Researcher: The target is a PTS EIIA type-2 domain-containing protein from Candidatus Wallbacteria: MPSIAQLLNPSLVALNVRAAEKNGAISFLCDLISQNNKCDPEPLYTTIMNRESLQSTAVGHGVAIPHARCDVTDFIVAAAVSEKGMDFSSIDKQPVNLVFLIISPKNETSRYLQMLSQIAALLSSEKNRQELISAKTPEEFIEIVKRNERR

The starting design is an 80-residue minibinder: NLDKEAKYLLRYLIVRAERRGDPGEDGEKKAIEAIIKGIKEFAEFFENKEELIERALEFLKELFGEEEVEEAEEKLKEEQ

Structure prediction before any mutation:
């Protein structure tokens, strides 16, 4: 199973995202995935937004982990950083600076939970969040993930 | 068995629930209730959903205490 850092590549990491709220941020990330994976972004966007409408995936401390199970063959992870922050309707009412979007194949439930757990653990550290938000290049962002994702 | 899946799910749900916590006992009770709801939500992805729920609740009791988790379970039943 590829690690979080191996699933990310520089074209799937967006620094300085200008989206003001979750719809725009998720749409932007789906477009990145479409360009990188040569796929239609609309089913990805629709499925993720349907899941988000049930309960916001903004988990506090400036982090959101939008996620869905889609008709894909492999896991896809994309990330976005906004220094200003985005409105994800977080229950703690804090803006979201860091978004990890996860798309899972439908028949990979155990690995789906493992991926959610690994990203949540990575982002539970204030040090990790601060380093990721401050990354200057997608390559630096991915190196921070690689260095800290252990397990 | 579903031990590793339950532990993965709990780690995610605990992080998800932390933003609900006001300081003190009421925050912890609300967090435990939210985690239990999340266990049931994600259990729907499993054919063995009763086993996932059982394993996840066992681990949750180890983390937060049996009495606290049972109190939250009873409160959620009363809200139905």
């Amino acid at each position: 199973m590829p690690s979080i850092a191996q699933l990310l590549n520089p074209s799937l990491v967006a620094l300085n995202v200008r989206a003001a709220e979750k719809n725009g941020a998720i749409s932007f990330l789906c477009d990145l995935i479409s360009q990188n994976n040569k796929c239609d972004p609309e089913p990805l966007y629709t499925t993720i937004m349907n899941r988000e409408s049930l309960q916001s995936t903004a988990v506090g401390h400036g982090v959101a982990i939008p996620h869905a199970r889609c008709d894909v063959t492999d896991f896809i992870v994309a990330a976005a950083v906004s220094e200003k922050g985005m409105d994800f309707s977080s229950i703690d009412k804090q803006p979201v600076n860091l978004v990890f979007l996860i798309i899972s194949p439908k028949n990979e439930t155990s690995r789906y939970l493992q991926m959610l757990s690994q990203i949540a653990a990575l982002l539970s550290s204030e040090k990790n969040r601060q380093e990721l938000i401050s990354a200057k290049t997608p390559e630096e962002f991915i190196e921070i993930v690689k260095r800290n994702e252990r397990r | 068995n579903l031990d590793k899946e339950a532990k993965y799910l709990l780690r995610y749900l605990i992080v998800r629930a932390e933003r609900r916590g006001d300081p003190g006992e009421d925050g912890e009770k609300k967090a435990i209730e939210a985690i239990i709801k999340g266990i049931k939500e994600f259990a729907e992805f499993f054919e063995n959903k009763e086993e996932l729920i059982e394993r996840a609740l066992e681990f949750l009791k180890e983390l937060f205490g049996e009495e606290e988790v049972e109190e939250a379970e009873e409160k959620l039943k009363e809200e139905q």

Where do they meet?

Modeller: The binder's first helix lies along the target helix around L113 and reaches the target's V59 loop. Its second helix and the following loop face target R51, R69 and Y112. All structures and binding outcomes here are computed, not measured.

Researcher: Binder R11 hydrogen-bonds to target S117 and touches A121, while binder F46 rests on target T109 and L113. Would R11H with F46V bind more weakly or more strongly?

Modeller: More weakly, the prediction says. No reliable pose emerges, so contacts cannot explain why.

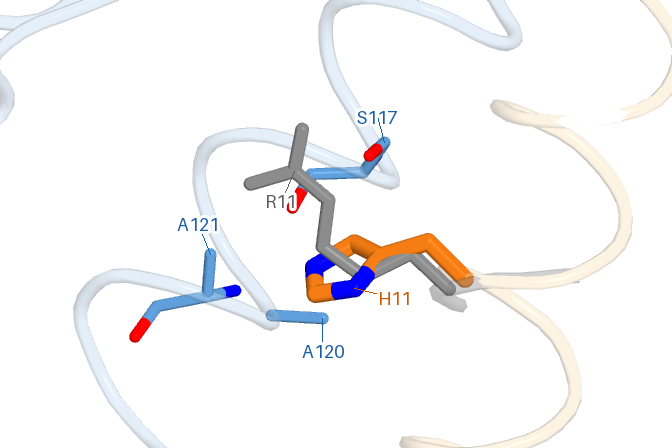
R11H overlaid on the earlier pose, with the old side chain gray, the new orange, and target S117, A120 and A121 blue. These views use one predicted model apiece and draw its polar contacts as dashes; a bond that most other predictions lack is treated as absent in the text.

Researcher: Binder R19 hydrogen-bonds to target A58's backbone, and binder F45 touches target R69, T109 and Y112. Categorise R19M with F45E: affinity-enhancing, reducing or neutral.

Modeller: Enhancing, as modelled, so this becomes the incumbent, the design that further mutations build on. M19 meets target V59, H61 and S124, and E45 forms a salt bridge with target R51. Either nonpolar packing or charge pairing could be responsible.

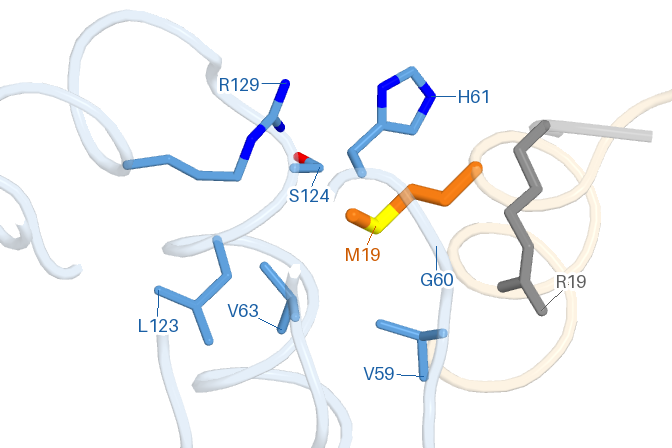
R19M, with the old binder overlaid on the new pose, near target V59, H61 and S124.

Researcher: Binder R16 touches target V59, close to the similarly charged R51. True or false: R16N boosts affinity.

Modeller: False; predicted affinity falls. N16 keeps the V59 contact, but binder E41 loses its salt bridge to target R51, perhaps outweighing any relief from repulsion.

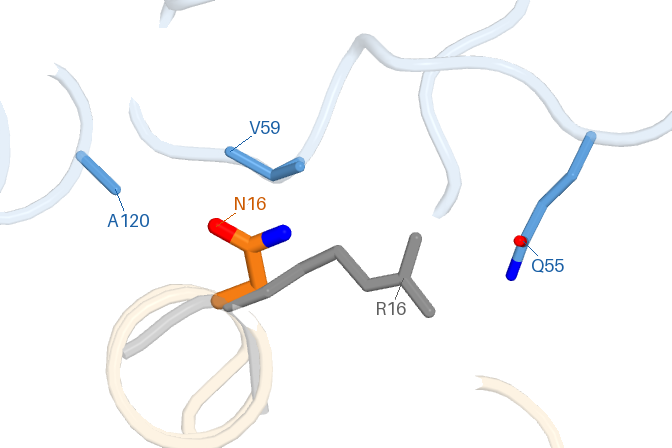
R16N beside target Q55, V59 and A120.

Researcher: Binder V15 sits against target A120. Does V15I bind less or more avidly than the incumbent?

Modeller: More avidly, by prediction, and it is kept. Isoleucine reaches target A121 too, so its extra carbon probably fills space over these small alanines.

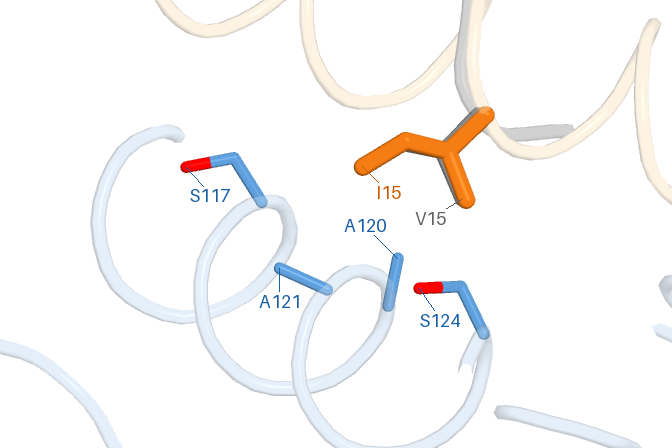
V15I beside target A120 and A121.

Researcher: Binder E41 grazes target Q55, binder F42 touches target H67 and L116, and binder R55, in the third helix, has no lasting contact. Tell me what E41A, F42E and R55K together do to affinity.

Modeller: They raise predicted affinity, and all carry forward. E42 pairs with target R51 and hydrogen-bonds to H67, while A41 brushes target L54 and Q55. No mutation can be credited individually.

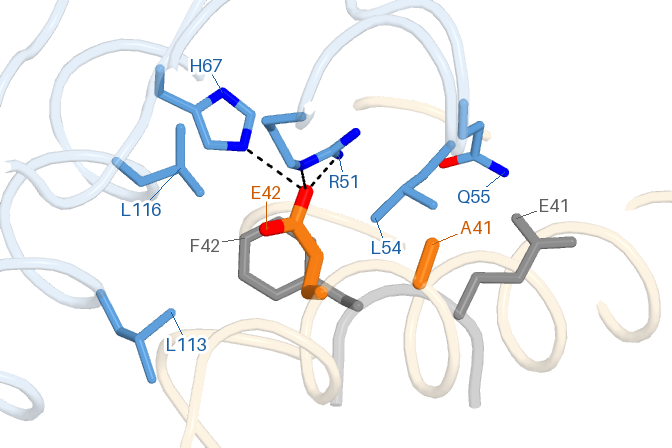
F42E and E41A near target R51, L54, Q55 and H67.

Researcher: Binder E5 touches target T109, S110 and L113, and the binder's loop residue F46 now nestles among target R69, T109, Y112 and L113. Would E5L with F46Y weaken or strengthen binding?

Modeller: It is predicted to weaken it greatly. L5 keeps the same neighbours, but Y46 loses target Y112 and L113 and hydrogen-bonds to T109's backbone, possibly a poor trade.

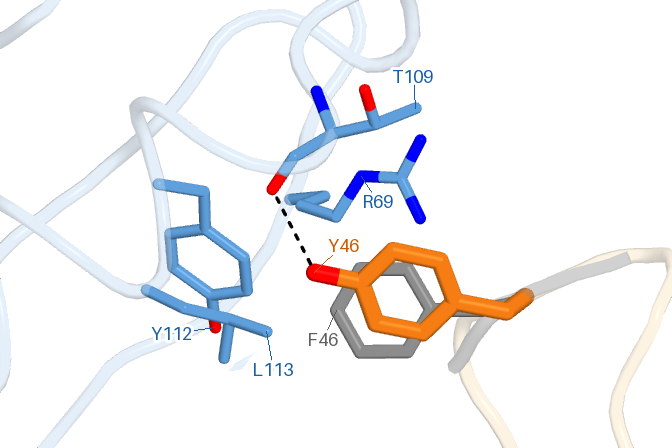
F46Y beside target R69, T109, Y112 and L113.

Researcher: How would you categorise F46Y alone, starting from those same four contacts?

Modeller: Affinity-reducing in the prediction, though less severely, suggesting E5L added harm. Tyrosine keeps all four neighbours, but its hydroxyl may be costly to bury.

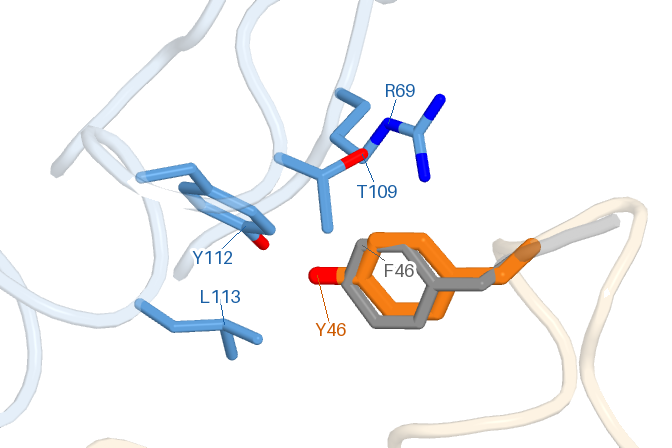
F46Y alone among target R69, T109, Y112 and L113.

Researcher: Binder Y8 touches target L113 and hydrogen-bonds to Q114, binder R11 leans on target S117, and binder F46 occupies its pocket. True or false: Y8Q, R11Y and F46V together improve affinity.

Modeller: False; computed affinity drops steeply. Q8 loses the hydrogen bond, Y11 still meets S117, and V46 retains only target T109. An underfilled pocket is plausible, though the effects are not separated.

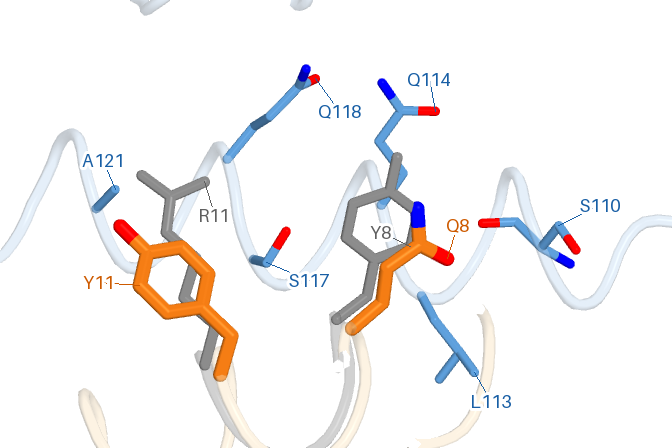
Y8Q and R11Y near target L113, Q114 and S117.

Researcher: Binder E42 bonds with target R51 and H67. Does E42A bind less or more avidly?

Modeller: About equally, as predicted, so the incumbent keeps E42. Alanine loses both bonds, which suggests they contribute little overall, perhaps because glutamate must shed water to form them.

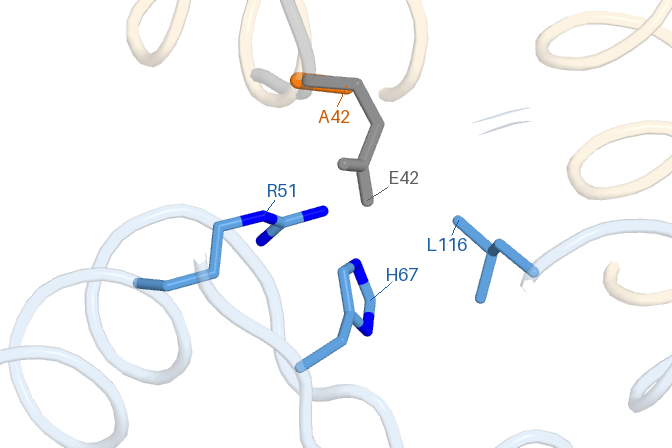
E42A beside target R51, H67 and L116.

Researcher: Binder E5 lies on target T109, S110 and L113, while binder E45 engages target R51, R69 and Y112. What do E5M and E45S do to affinity?

Modeller: They raise it in the model, giving a new incumbent. M5 keeps those three neighbours, and S45 hydrogen-bonds to R69 but leaves R51 and Y112. Flexible, uncharged methionine may suit its patch, but neither mutation is isolated.

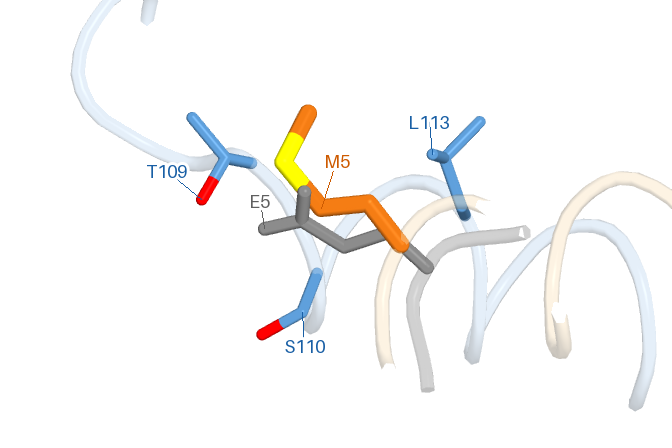
E5M beside target T109, S110 and L113.

Researcher: Binder M5 covers that patch, and binder I15 covers target A120 and A121. Would the variant with M5L and I15L be weaker or stronger?

Modeller: Much weaker, by prediction. Both leucines keep the same partners, so contacts do not explain it. Their branching may fit poorly.

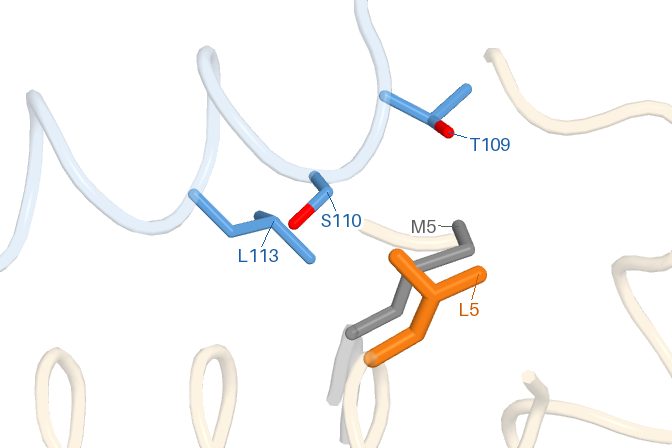
M5L beside target T109, S110 and L113.

Researcher: Binder F46 still contacts target R69, T109, Y112 and L113. Is F46M enhancing, reducing or neutral?

Modeller: Affinity-reducing, as computed. Methionine reaches all four, but hydrogen bonds from binder R11 and S45 to the target disappear. A rigid, flat ring may seat the binder better.

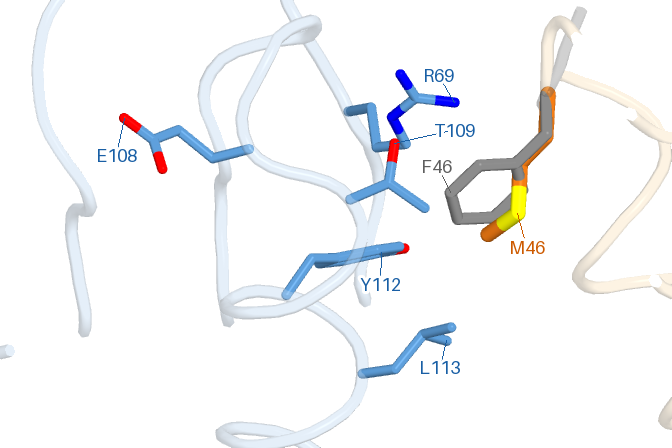
F46M among target R69, T109, Y112 and L113.

Researcher: Binder R11 hydrogen-bonds to target S117. True or false: R11K, combined with F46M in that pocket, boosts affinity.

Modeller: False; predicted affinity falls sharply. M46 keeps its neighbours, and K11 touches S117 without bonding. Lysine seems to add harm, though F46M alone also loses that bond.

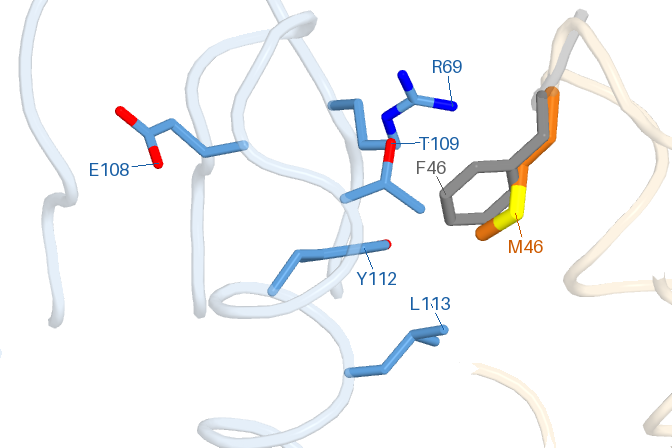
F46M in the double variant, near target R69, T109, Y112 and L113.

Researcher: Binder Y8 contacts target S110, L113 and Q114, and binder K37 skims target Q55. Does Y8H with K37R bind less or more avidly?

Modeller: About equally in the model, and neither is kept. H8 loses S110 and the Q114 hydrogen bond, while R37 stays peripheral. A smaller ring may suffice.

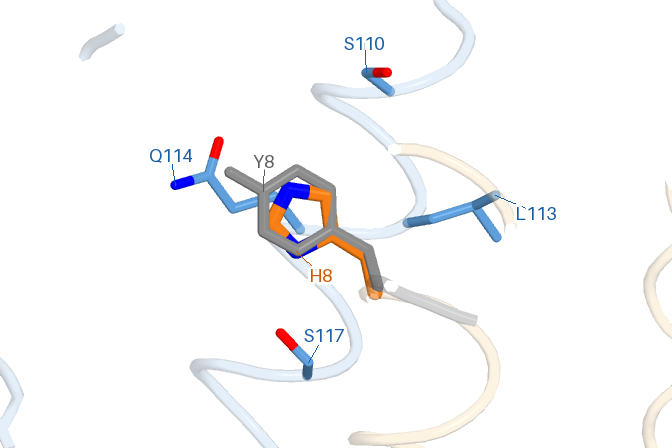
Y8H beside target S110, L113 and Q114.

Researcher: The binder's loop residue D22 has no persistent target contact. Tell me what D22S does to affinity.

Modeller: It leaves predicted affinity about level, presumably because serine makes no lasting contact either. The incumbent stands.

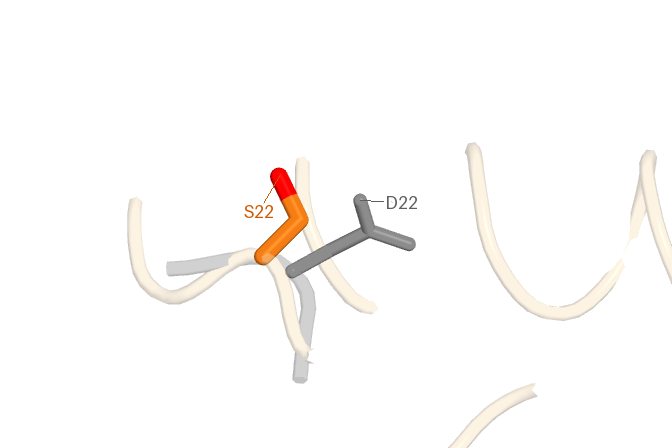
D22S, with no target residue close enough to draw.

Researcher: Binder R20 only grazes target V59 and I91, and binder S45 hydrogen-bonds to target R69. Would R20L with S45E bind more weakly or more strongly?

Modeller: More strongly, as predicted, and both are kept. L20 settles against target V59, G60, I91 and D92. E45 bridges to target R51 and hydrogen-bonds to Y112. Hydrophobic cover and charge pairing could each contribute.

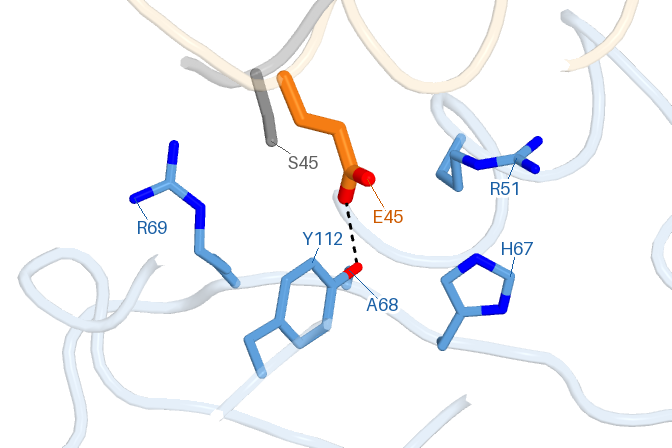
S45E beside target R51, R69 and Y112.

Researcher: Binder R11 touches target S117 near R150, and binder I15 spans target A120 and A121. Categorise R11P with I15V.

Modeller: Strongly affinity-reducing, by prediction. P11 scarcely reaches S117, and V15 loses A121. Proline probably distorts the first helix, while valine undoes an earlier gain.

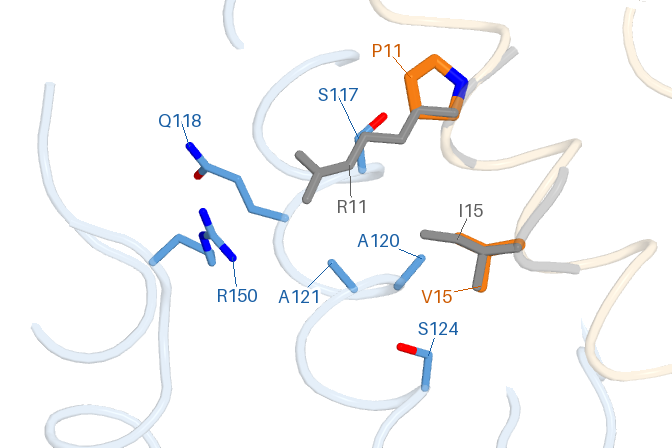
I15V and R11P near target S117, A120, A121 and R150.

Researcher: Which design comes out best overall?

Modeller: The one carrying E5M, V15I, R19M, R20L, E41A, F42E, F45E and R55K. It has a confidently modelled interface and is predicted to bind far better than the start: NLDKMAKYLLRYLIIRAEMLGDPGEDGEKKAIEAIIKGIKAEAEEFENKEELIEKALEFLKELFGEEEVEEAEEKLKEEQ

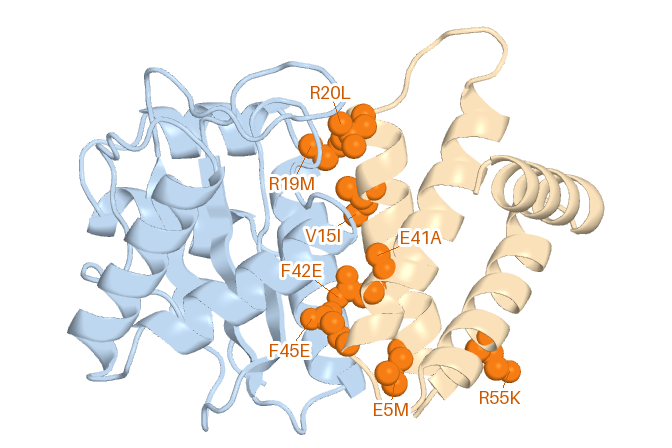
The final complex, with the target pale blue, the binder pale orange and the changed side chains as orange spheres.

Researcher: What does this target want from a binder?

Modeller: The predictions favor well-fitted nonpolar side chains, most clearly binder F46 against target Y112 and L113, and binder I15 over target A120 and A121. Binder M5 near target T109, and binder M19 and L20 on the target's V59 loop, fit that theme, though each arrives alongside another mutation.

Among the binder's polar positions, they favor keeping R16 and probably R11. Glutamates at 42 and 45 complement target R51, but alanine serves about as well at 42, and serine at 45 also appears in an improved variant.

They disfavor tyrosine or methionine at binder position 46 and asparagine at 16. On evidence from combined mutations only, they also disfavor valine at 46, leucine at 5 or 15, and replacing R11.